Tuning a minibinder against a Mesorhizobium SRPBCC protein

The target was an SRPBCC domain-containing protein from Mesorhizobium, possibly a single domain of it.

Target sequence: MDRKLVEPDVSDRPHDTRVERVMSASCQAIYRSFTTDWEGWFALEGALIADPVLNGQLFFVVEHEGKRHPHYGRFLTLEPDRKVELTWLTGTDGTQGAETVLSVDLEPRAGGCTLTLIHRGFYDQEHADHHGKSWEQILAGLDKRLTN

The binder had 70 residues, with two helices and a tail facing the target.

Starting sequence: QDLADLPPTDNPSLRDFRRWVESQVSRLRSALRRDRSLSPETRARYRRDIDLYIRSLRRFYQDPDESSYI

This is the structural model for those sequences.
């Protein structure tokens, strides 16, 4: 019963990035991808823990260029098909151990879904900007996967 | 138990991930010991999750090279 929304305090890590994309995929398919269906588009098969409830665990491994990168955090806000908010921690070349916050807002459109992603809580703008550029590419790939 | 033999580390990323894993494993083990309402399916899931956390942390100890895909 003591599930309370306790967001990380990011006031001393104020850098963020914002990506907006009109997706051809439905808001429902995108919502599932950011909650239960991480395998296949982001997470290595068999390396996922996703409990999409307030403070539920999110953990997965990404394999990139022969190296494994643990990603971990917890779910915050969950509004079916409309909003996922979660925390996002990676190592030195990512979030530098900071518990950052990823917010994905979804607005239905004829023939798709407008996705707004805000990733906040970075120590510096260079890392925030790098994540934003990566998200642009990752979201385009996700849309392609979900529509074909 | 499976974590007791891991040495301390000066790698900040590994230290933070280890803290996360230890916290999650402790919570799951406590639930398995104390929550009598857990279904057999949930118990099996928790044991799988504990195993995955421990294996992942041990792999990270073997290759602590860190890069972010994102």
């Amino acid at each position: 019963m003591d599930r309370k929304l306790v967001e990380p305090d990011v006031s001393d890590r104020p850098h963020d990035t914002r990506v907006e994309r009109v997706m051809s995929a439905s808001c429902q398919a995108i919502y599932r991808s950011f909650t239960t269906d991480w395998e296949g588009w982001f997470a290595l098969e068999g390396a996922l823990i996703a409990d999409p409830v307030l403070n539920g665990q999110l953990f997965f491994v990404v394999e990139h260029e022969g190296k494994r990168h643990p990603h971990y955090g917890r779910f915050l806000t969950l509004e079916p098909d409309r909003k996922v908010e979660l925390t996002w921690l990676t190592g030195t070349d990512g979030t530098q151990g900071a518990e950052t916050v990823l917010s994905v807002d979804l607005e239905p459109r004829a023939g798709g879904c407008t996705l707004t992603l805000i990733h906040r809580g970075f120590y510096d703008q260079e890392h925030a900007d790098h994540h934003g550029k990566s998200w642009e590419q990752i979201l385009a790939g996700l849309d392609k996967r979900l529509t074909n | 138990q499976d974590l007791a033999d891991l040495p301390p580390t000066d790698n900040p990323s590994l230290r933070d991930f280890r803290r996360w894993v230890e916290s999650q494993v402790s919570r799951l083990r406590s639930a398995l010991r104390r929550d009598r309402s857990l279904s057999p399916e949930t118990r099996a899931r928790y044991r799988r999750d504990i195993d995955l956390y421990i294996r992942s942390l041990r792999r990270f100890y073997q290759d602590p090279d860190e890069s972010s895909y994102i």

The target's site spanned strands bearing Ile49, Phe59, Pro70 and Tyr72, a loop around Thr92, and a helical stretch from His130 to Ile138. All structures and binding outcomes here came from computation, not experiment.

Each round made replacements in the best design so far, called the reference. Replaced residues always belong to the binder, and their contact partners to the target.

Round 1. F17L and R27I changed the first helix, where Phe17 lay against Phe59, Pro70 and Tyr72, and Arg27 touched Gln57. The prediction flagged a large affinity loss. No reliable pose emerged. Leucine may have covered that ring-rich patch poorly, though either replacement could have been responsible.

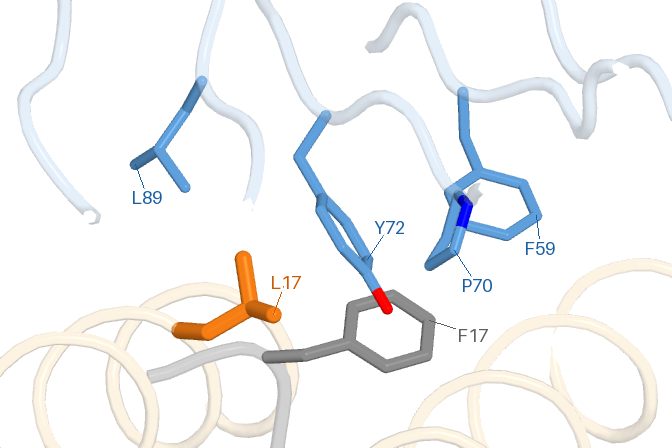
F17L near target Phe59, Pro70 and Tyr72, with the old side chain gray, the new one orange and target residues blue. Throughout, dashed lines are the polar contacts of just the one model drawn; the text follows the consensus of the predictions, so the two can differ.

Round 2. F17I altered the same phenylalanine, while L28F replaced a leucine that grazed Gln57. With this pair, the predicted hold on the target loosened sharply. The model could not place the binder confidently. Losing the ring again was a plausible cause, but so was extra bulk at position 28.

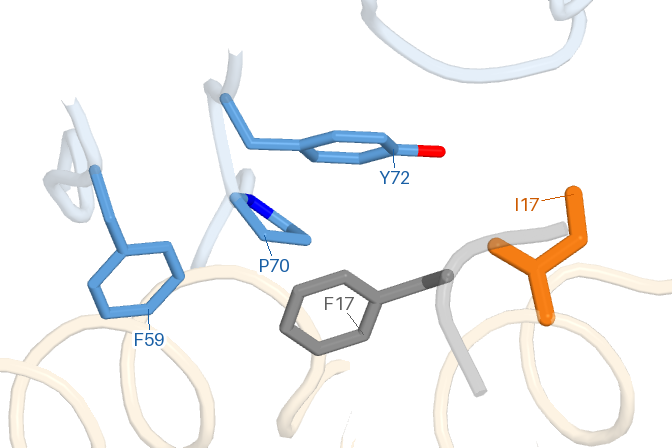
F17I near target Phe59, Pro70 and Tyr72, with the variant laid onto the earlier pose.

Round 3. Y53E replaced a second-helix tyrosine that touched Ile49 and Phe59 and hydrogen-bonded to Gln57. I70L changed the tail's last residue, which rested on His131, Ser134, Trp135 and Ile138. This binder was predicted to bind far more weakly than the reference. Its pose was uncertain. A charge on a hydrophobic patch seemed the likelier problem, although leucine's different branching may also have mattered.

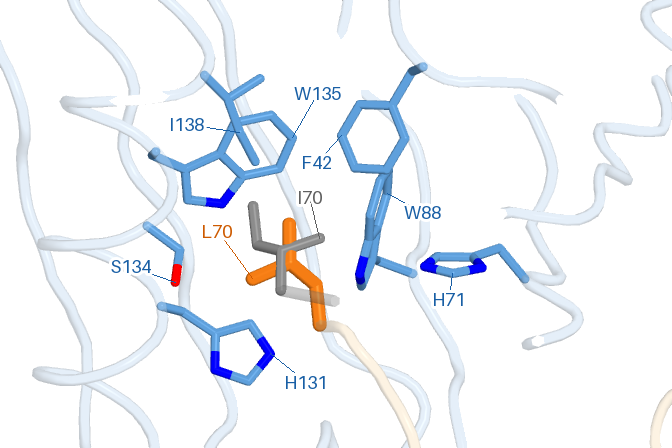
I70L near target Phe42, His131, Ser134, Trp135 and Ile138.

Round 4. L52M replaced a second-helix leucine seated on Ala47, Ile49 and Phe59. The model flagged a large drop in affinity and found no dependable pose. Methionine is also hydrophobic, so the spot probably favored leucine's compact, branched shape.

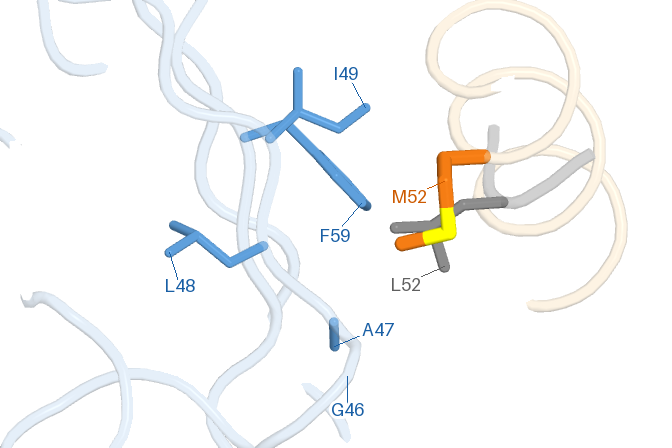
L52M near target Ala47, Ile49 and Phe59.

Round 5. D49N replaced a second-helix aspartate lying against the target's Ile49. With it, the predicted hold tightened, and D49N was carried forward. Asparagine kept the same contact, and may have helped by removing a charge beside a hydrophobic side chain. Elsewhere, binder Leu52 and Phe60 reached target Leu48 and Val61, while the tail's Ile70 lost much of its packing.

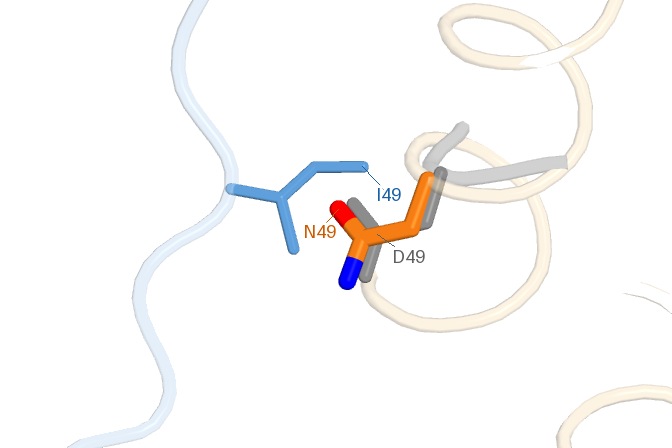
D49N beside target Ile49.

Round 6. W20F replaced a first-helix tryptophan on Tyr72 and Gly73, and S67P a tail serine that brushed Pro70 and Gly91. Computed binding was much weaker than the reference's. Phe20 touched Tyr72, Leu89 and Glu99, Pro67 met target His69, and binder Gln24 lost its hydrogen bond to Gln57. The interface had rearranged, but neither replacement could be singled out.

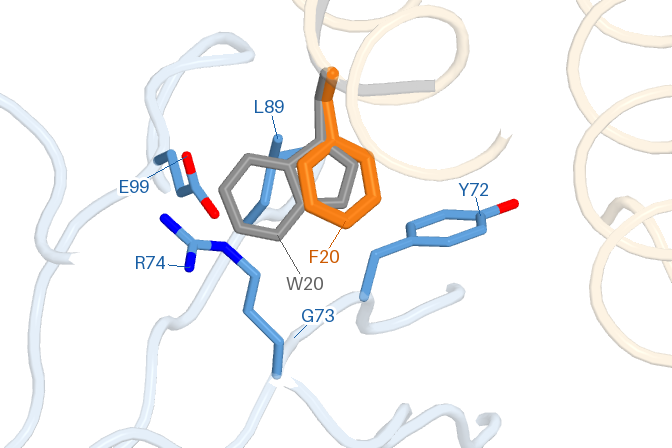
W20F near target Tyr72, Gly73, Leu89 and Glu99, with the old binder laid onto the new pose.

Round 7. D16S replaced a first-helix aspartate that barely reached Tyr72 and Gly97. E66Q replaced a tail glutamate that touched Lys67 and hydrogen-bonded with Arg68 and His69. The prediction flagged an affinity gain, and both replacements were kept. Ser16 hydrogen-bonded to Tyr72 and the Gly97 backbone, while Gln66 leaned on target His69. A smaller residue at 16 may have let the helix settle closer, though shedding either charge could also have helped.

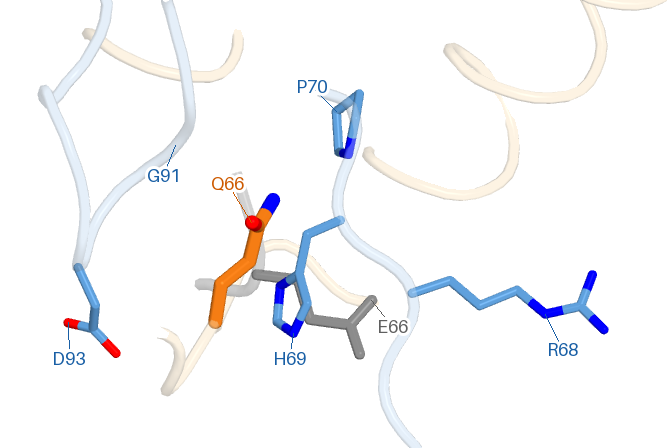
E66Q near target Arg68, His69 and Pro70, with the old binder laid onto the new pose.

Round 8. W20F was paired with Y69H. Trp20 now sat on Phe59 and Tyr72, and the tail's Tyr69 touched His130, its backbone hydrogen-bonding to His131. With these replacements, the modelled hold tightened, and both joined the reference. Phe20 kept both aromatic partners, whereas the new histidine only skimmed His64, His130 and Ser134. The contacts did not explain the gain.

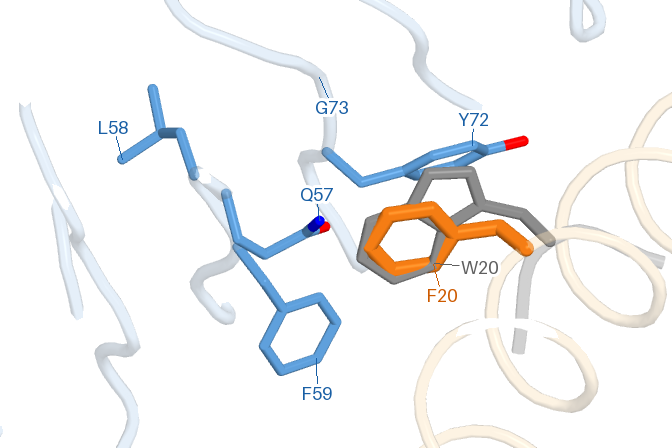
W20F near target Gln57, Phe59 and Tyr72.

Round 9. S13L replaced a first-helix serine that touched Gly91 and hydrogen-bonded to the Thr92 backbone. R59Y replaced a second-helix arginine next to the like-charged Arg68. This binder was expected to bind far more weakly than the reference. Tyr59 bonded to the Arg68 backbone, but Leu13 lost the serine's hydrogen bond, and binder Ser16 lost both of its own. Bulk at 13 may have pushed the helix off the loop, although the tyrosine could have contributed.

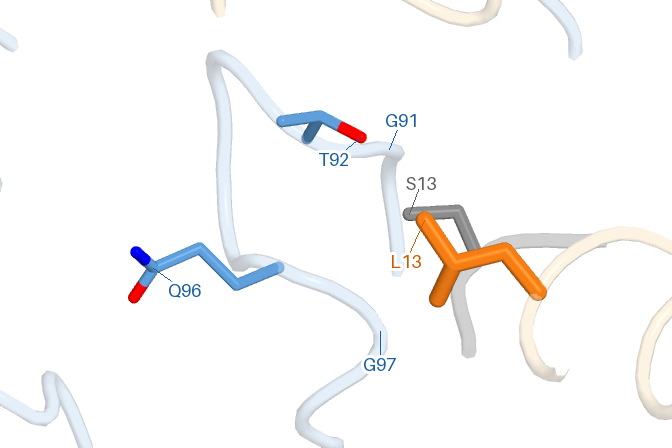
S13L near target Gly91, Thr92, Gln96 and Gly97.

Round 10. S16A replaced the serine bonded to Tyr72 and Gly97, and Q66G a glutamine now only lightly touching Arg68, His69 and Thr92. The model flagged essentially no change in affinity, so the reference stayed. Ala16 still rested on Gly97 without hydrogen bonds, and Gly66 made little contact. Being small and uncharged perhaps mattered more at 16 than the hydroxyl did.

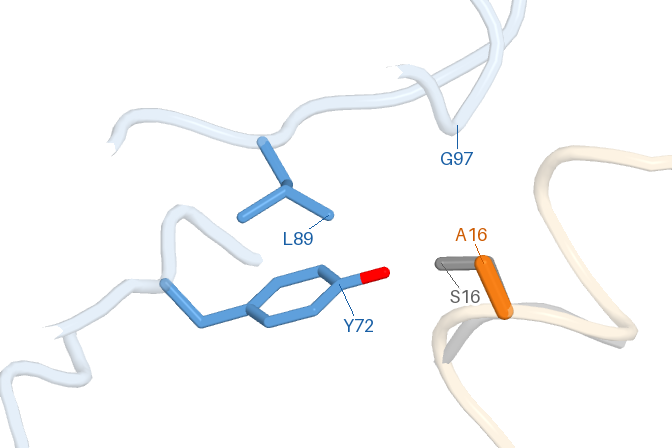
S16A near target Tyr72, Leu89 and Gly97.

Round 11. L52Y returned to the leucine on Ala47, Ile49 and Phe59. With it, the predicted hold loosened. Tyrosine kept those partners, reached Val61 and hydrogen-bonded to the Ala47 backbone. More contact did not help, suggesting, as methionine had, that leucine's shape fitted better.

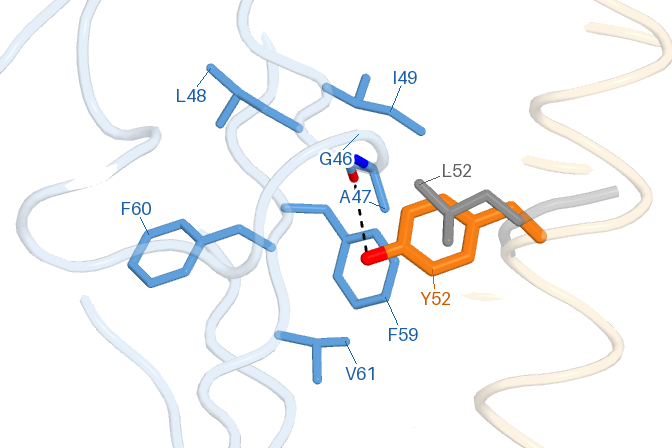
L52Y near target Ala47, Ile49, Phe59 and Val61.

Round 12. S13H replaced the serine against Gly91 and Thr92, and H69N the tail histidine skimming His64, His130 and Ser134. Predicted binding fell far below the reference's. His13 bonded to the Gln96 and Gly97 backbones instead, binder Ser16 stopped packing on Gly97, and Asn69 made only faint contact. Binder Asp63 also lost its salt bridge to Lys67. Crowding at 13 was again plausible, though not isolated.

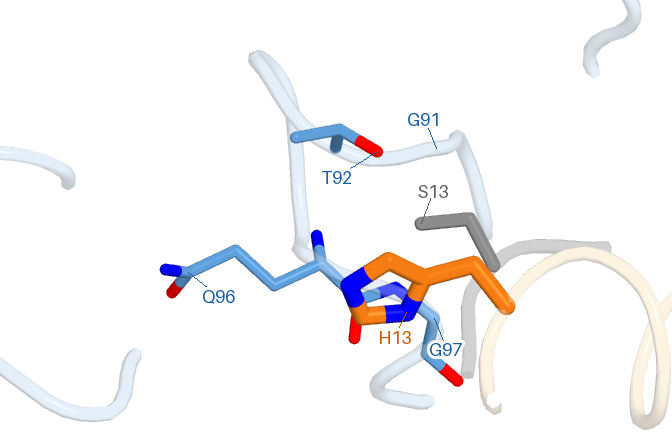
S13H near target Gly91, Thr92, Gln96 and Gly97.

Round 13. S67P alone replaced a serine that now touched Asp93 and made a backbone hydrogen bond to target His69. The prediction flagged about the same affinity, and serine stayed. Proline traded those contacts for packing on Lys67. Since both replacements from round 6 had now been tolerated, that loss probably reflected their combination or the earlier background.

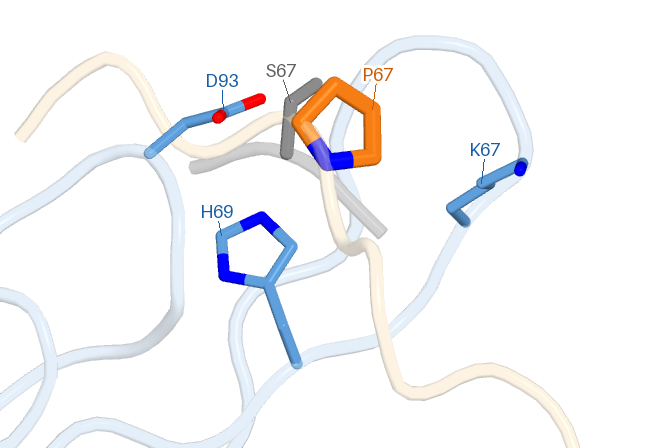
S67P near target Lys67, His69 and Asp93.

Round 14. Q24L replaced a first-helix glutamine on Gln57, and H69Y restored tyrosine in place of the loosely engaged tail histidine. With both, the computed hold loosened greatly. Leu24 still touched Gln57 and Tyr69 lay on Phe42, Val62 and His64, but binder Phe20 came away from Phe59. Leucine may have suited its polar neighbor poorly, or tyrosine may have repositioned the tail.

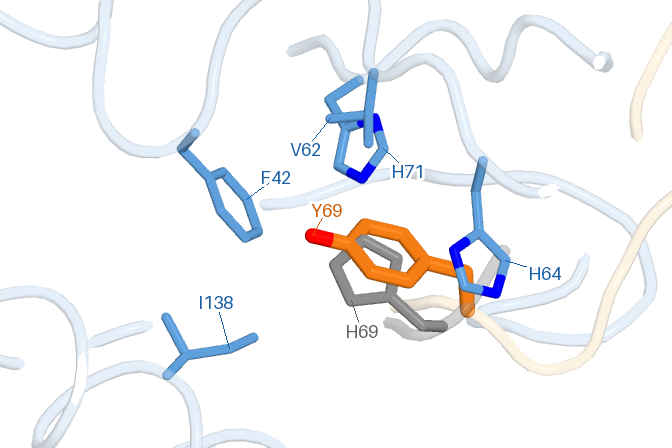
H69Y near target Phe42, Val62 and His64.

Round 15. Y53K replaced the tyrosine on Ile49 and Phe59, and I70V shortened the isoleucine now nestled among Phe42, His131, Ser134, Trp135 and Ile138. This binder was predicted to bind much more weakly than the reference. No trustworthy pose resulted. Either charge at 53 seemed unwelcome, but both attempts had also altered Ile70, leaving the cause open.

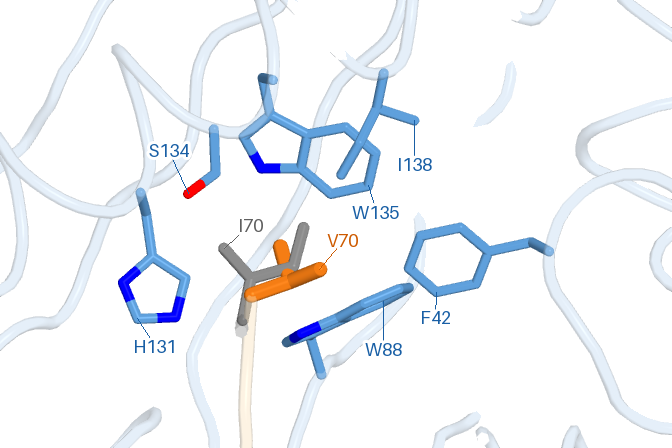
I70V near target Phe42, His131, Ser134, Trp135 and Ile138.

Round 16. Q66F replaced the tail glutamine that grazed Arg68, His69 and Thr92. The model flagged a steep affinity loss. The pose shifted, with Phe66 on target Phe59, binder Phe20 off it, and binder Ser16 away from Gly97. The new ring may have competed for a patch that the helices already used.

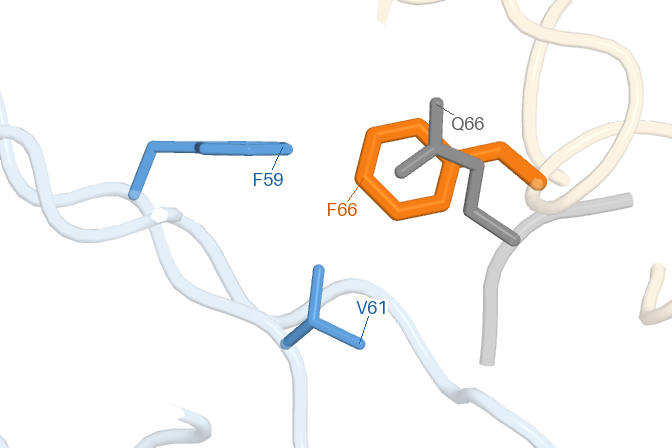
Q66F near target Phe59 and Val61, with the old binder laid onto the new pose.

Round 17. F60A replaced a second-helix phenylalanine on Pro70, and I70K the isoleucine among Phe42, Trp135 and Ile138. With this pair, the predicted hold loosened drastically. Neither new residue kept a consistent contact. Alanine was probably too short to reach, and lysine ill-suited to hydrophobic surroundings, but their shares were unknown.

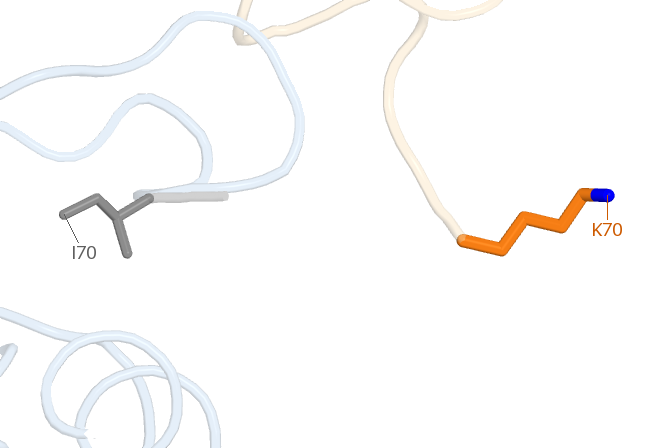
I70K, with the old binder laid onto the new pose.

The best design overall came from round 8 and carried D16S, W20F, D49N, E66Q and Y69H. It had a confidently modelled interface and was predicted to bind far better than the start.

Final sequence: QDLADLPPTDNPSLRSFRRFVESQVSRLRSALRRDRSLSPETRARYRRNIDLYIRSLRRFYQDPDQSSHI

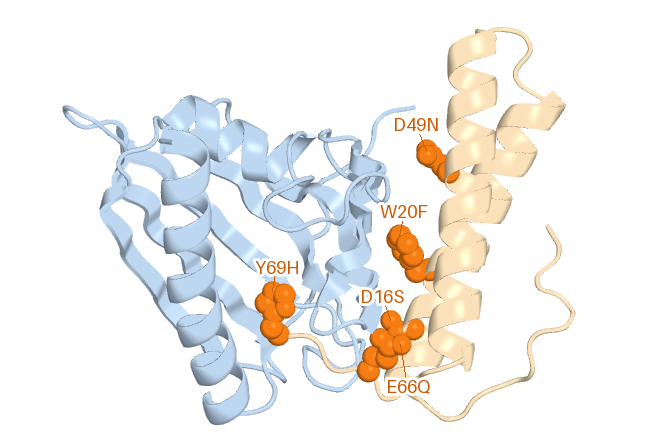
The final complex, with the target pale blue, the binder pale orange and side chains that differ from the start as orange spheres.

The predictions favored a hydrophobic core over the target's Ile49, Phe59, Pro70 and Tyr72, built from binder rings at 17, 20, 53 and 60 and leucine at 52. They also favored isoleucine at binder position 70, against target Trp135 and Ile138. Around that core, the preferred binder residues were serine at 13, a small uncharged residue at 16, glutamine at 24, asparagine at 49, glutamine or glycine at 66, and histidine at 69. Position 67 accepted serine or proline.

The clearest things to avoid, from single replacements, were methionine or tyrosine at 52, phenylalanine at 66 and aspartate at 49. Paired replacements argued more tentatively against bulk at 13, charge at 53, losing the ring at 17 or 60, and changing Ile70. Throughout, the predictions seemed to reward fit over added contact.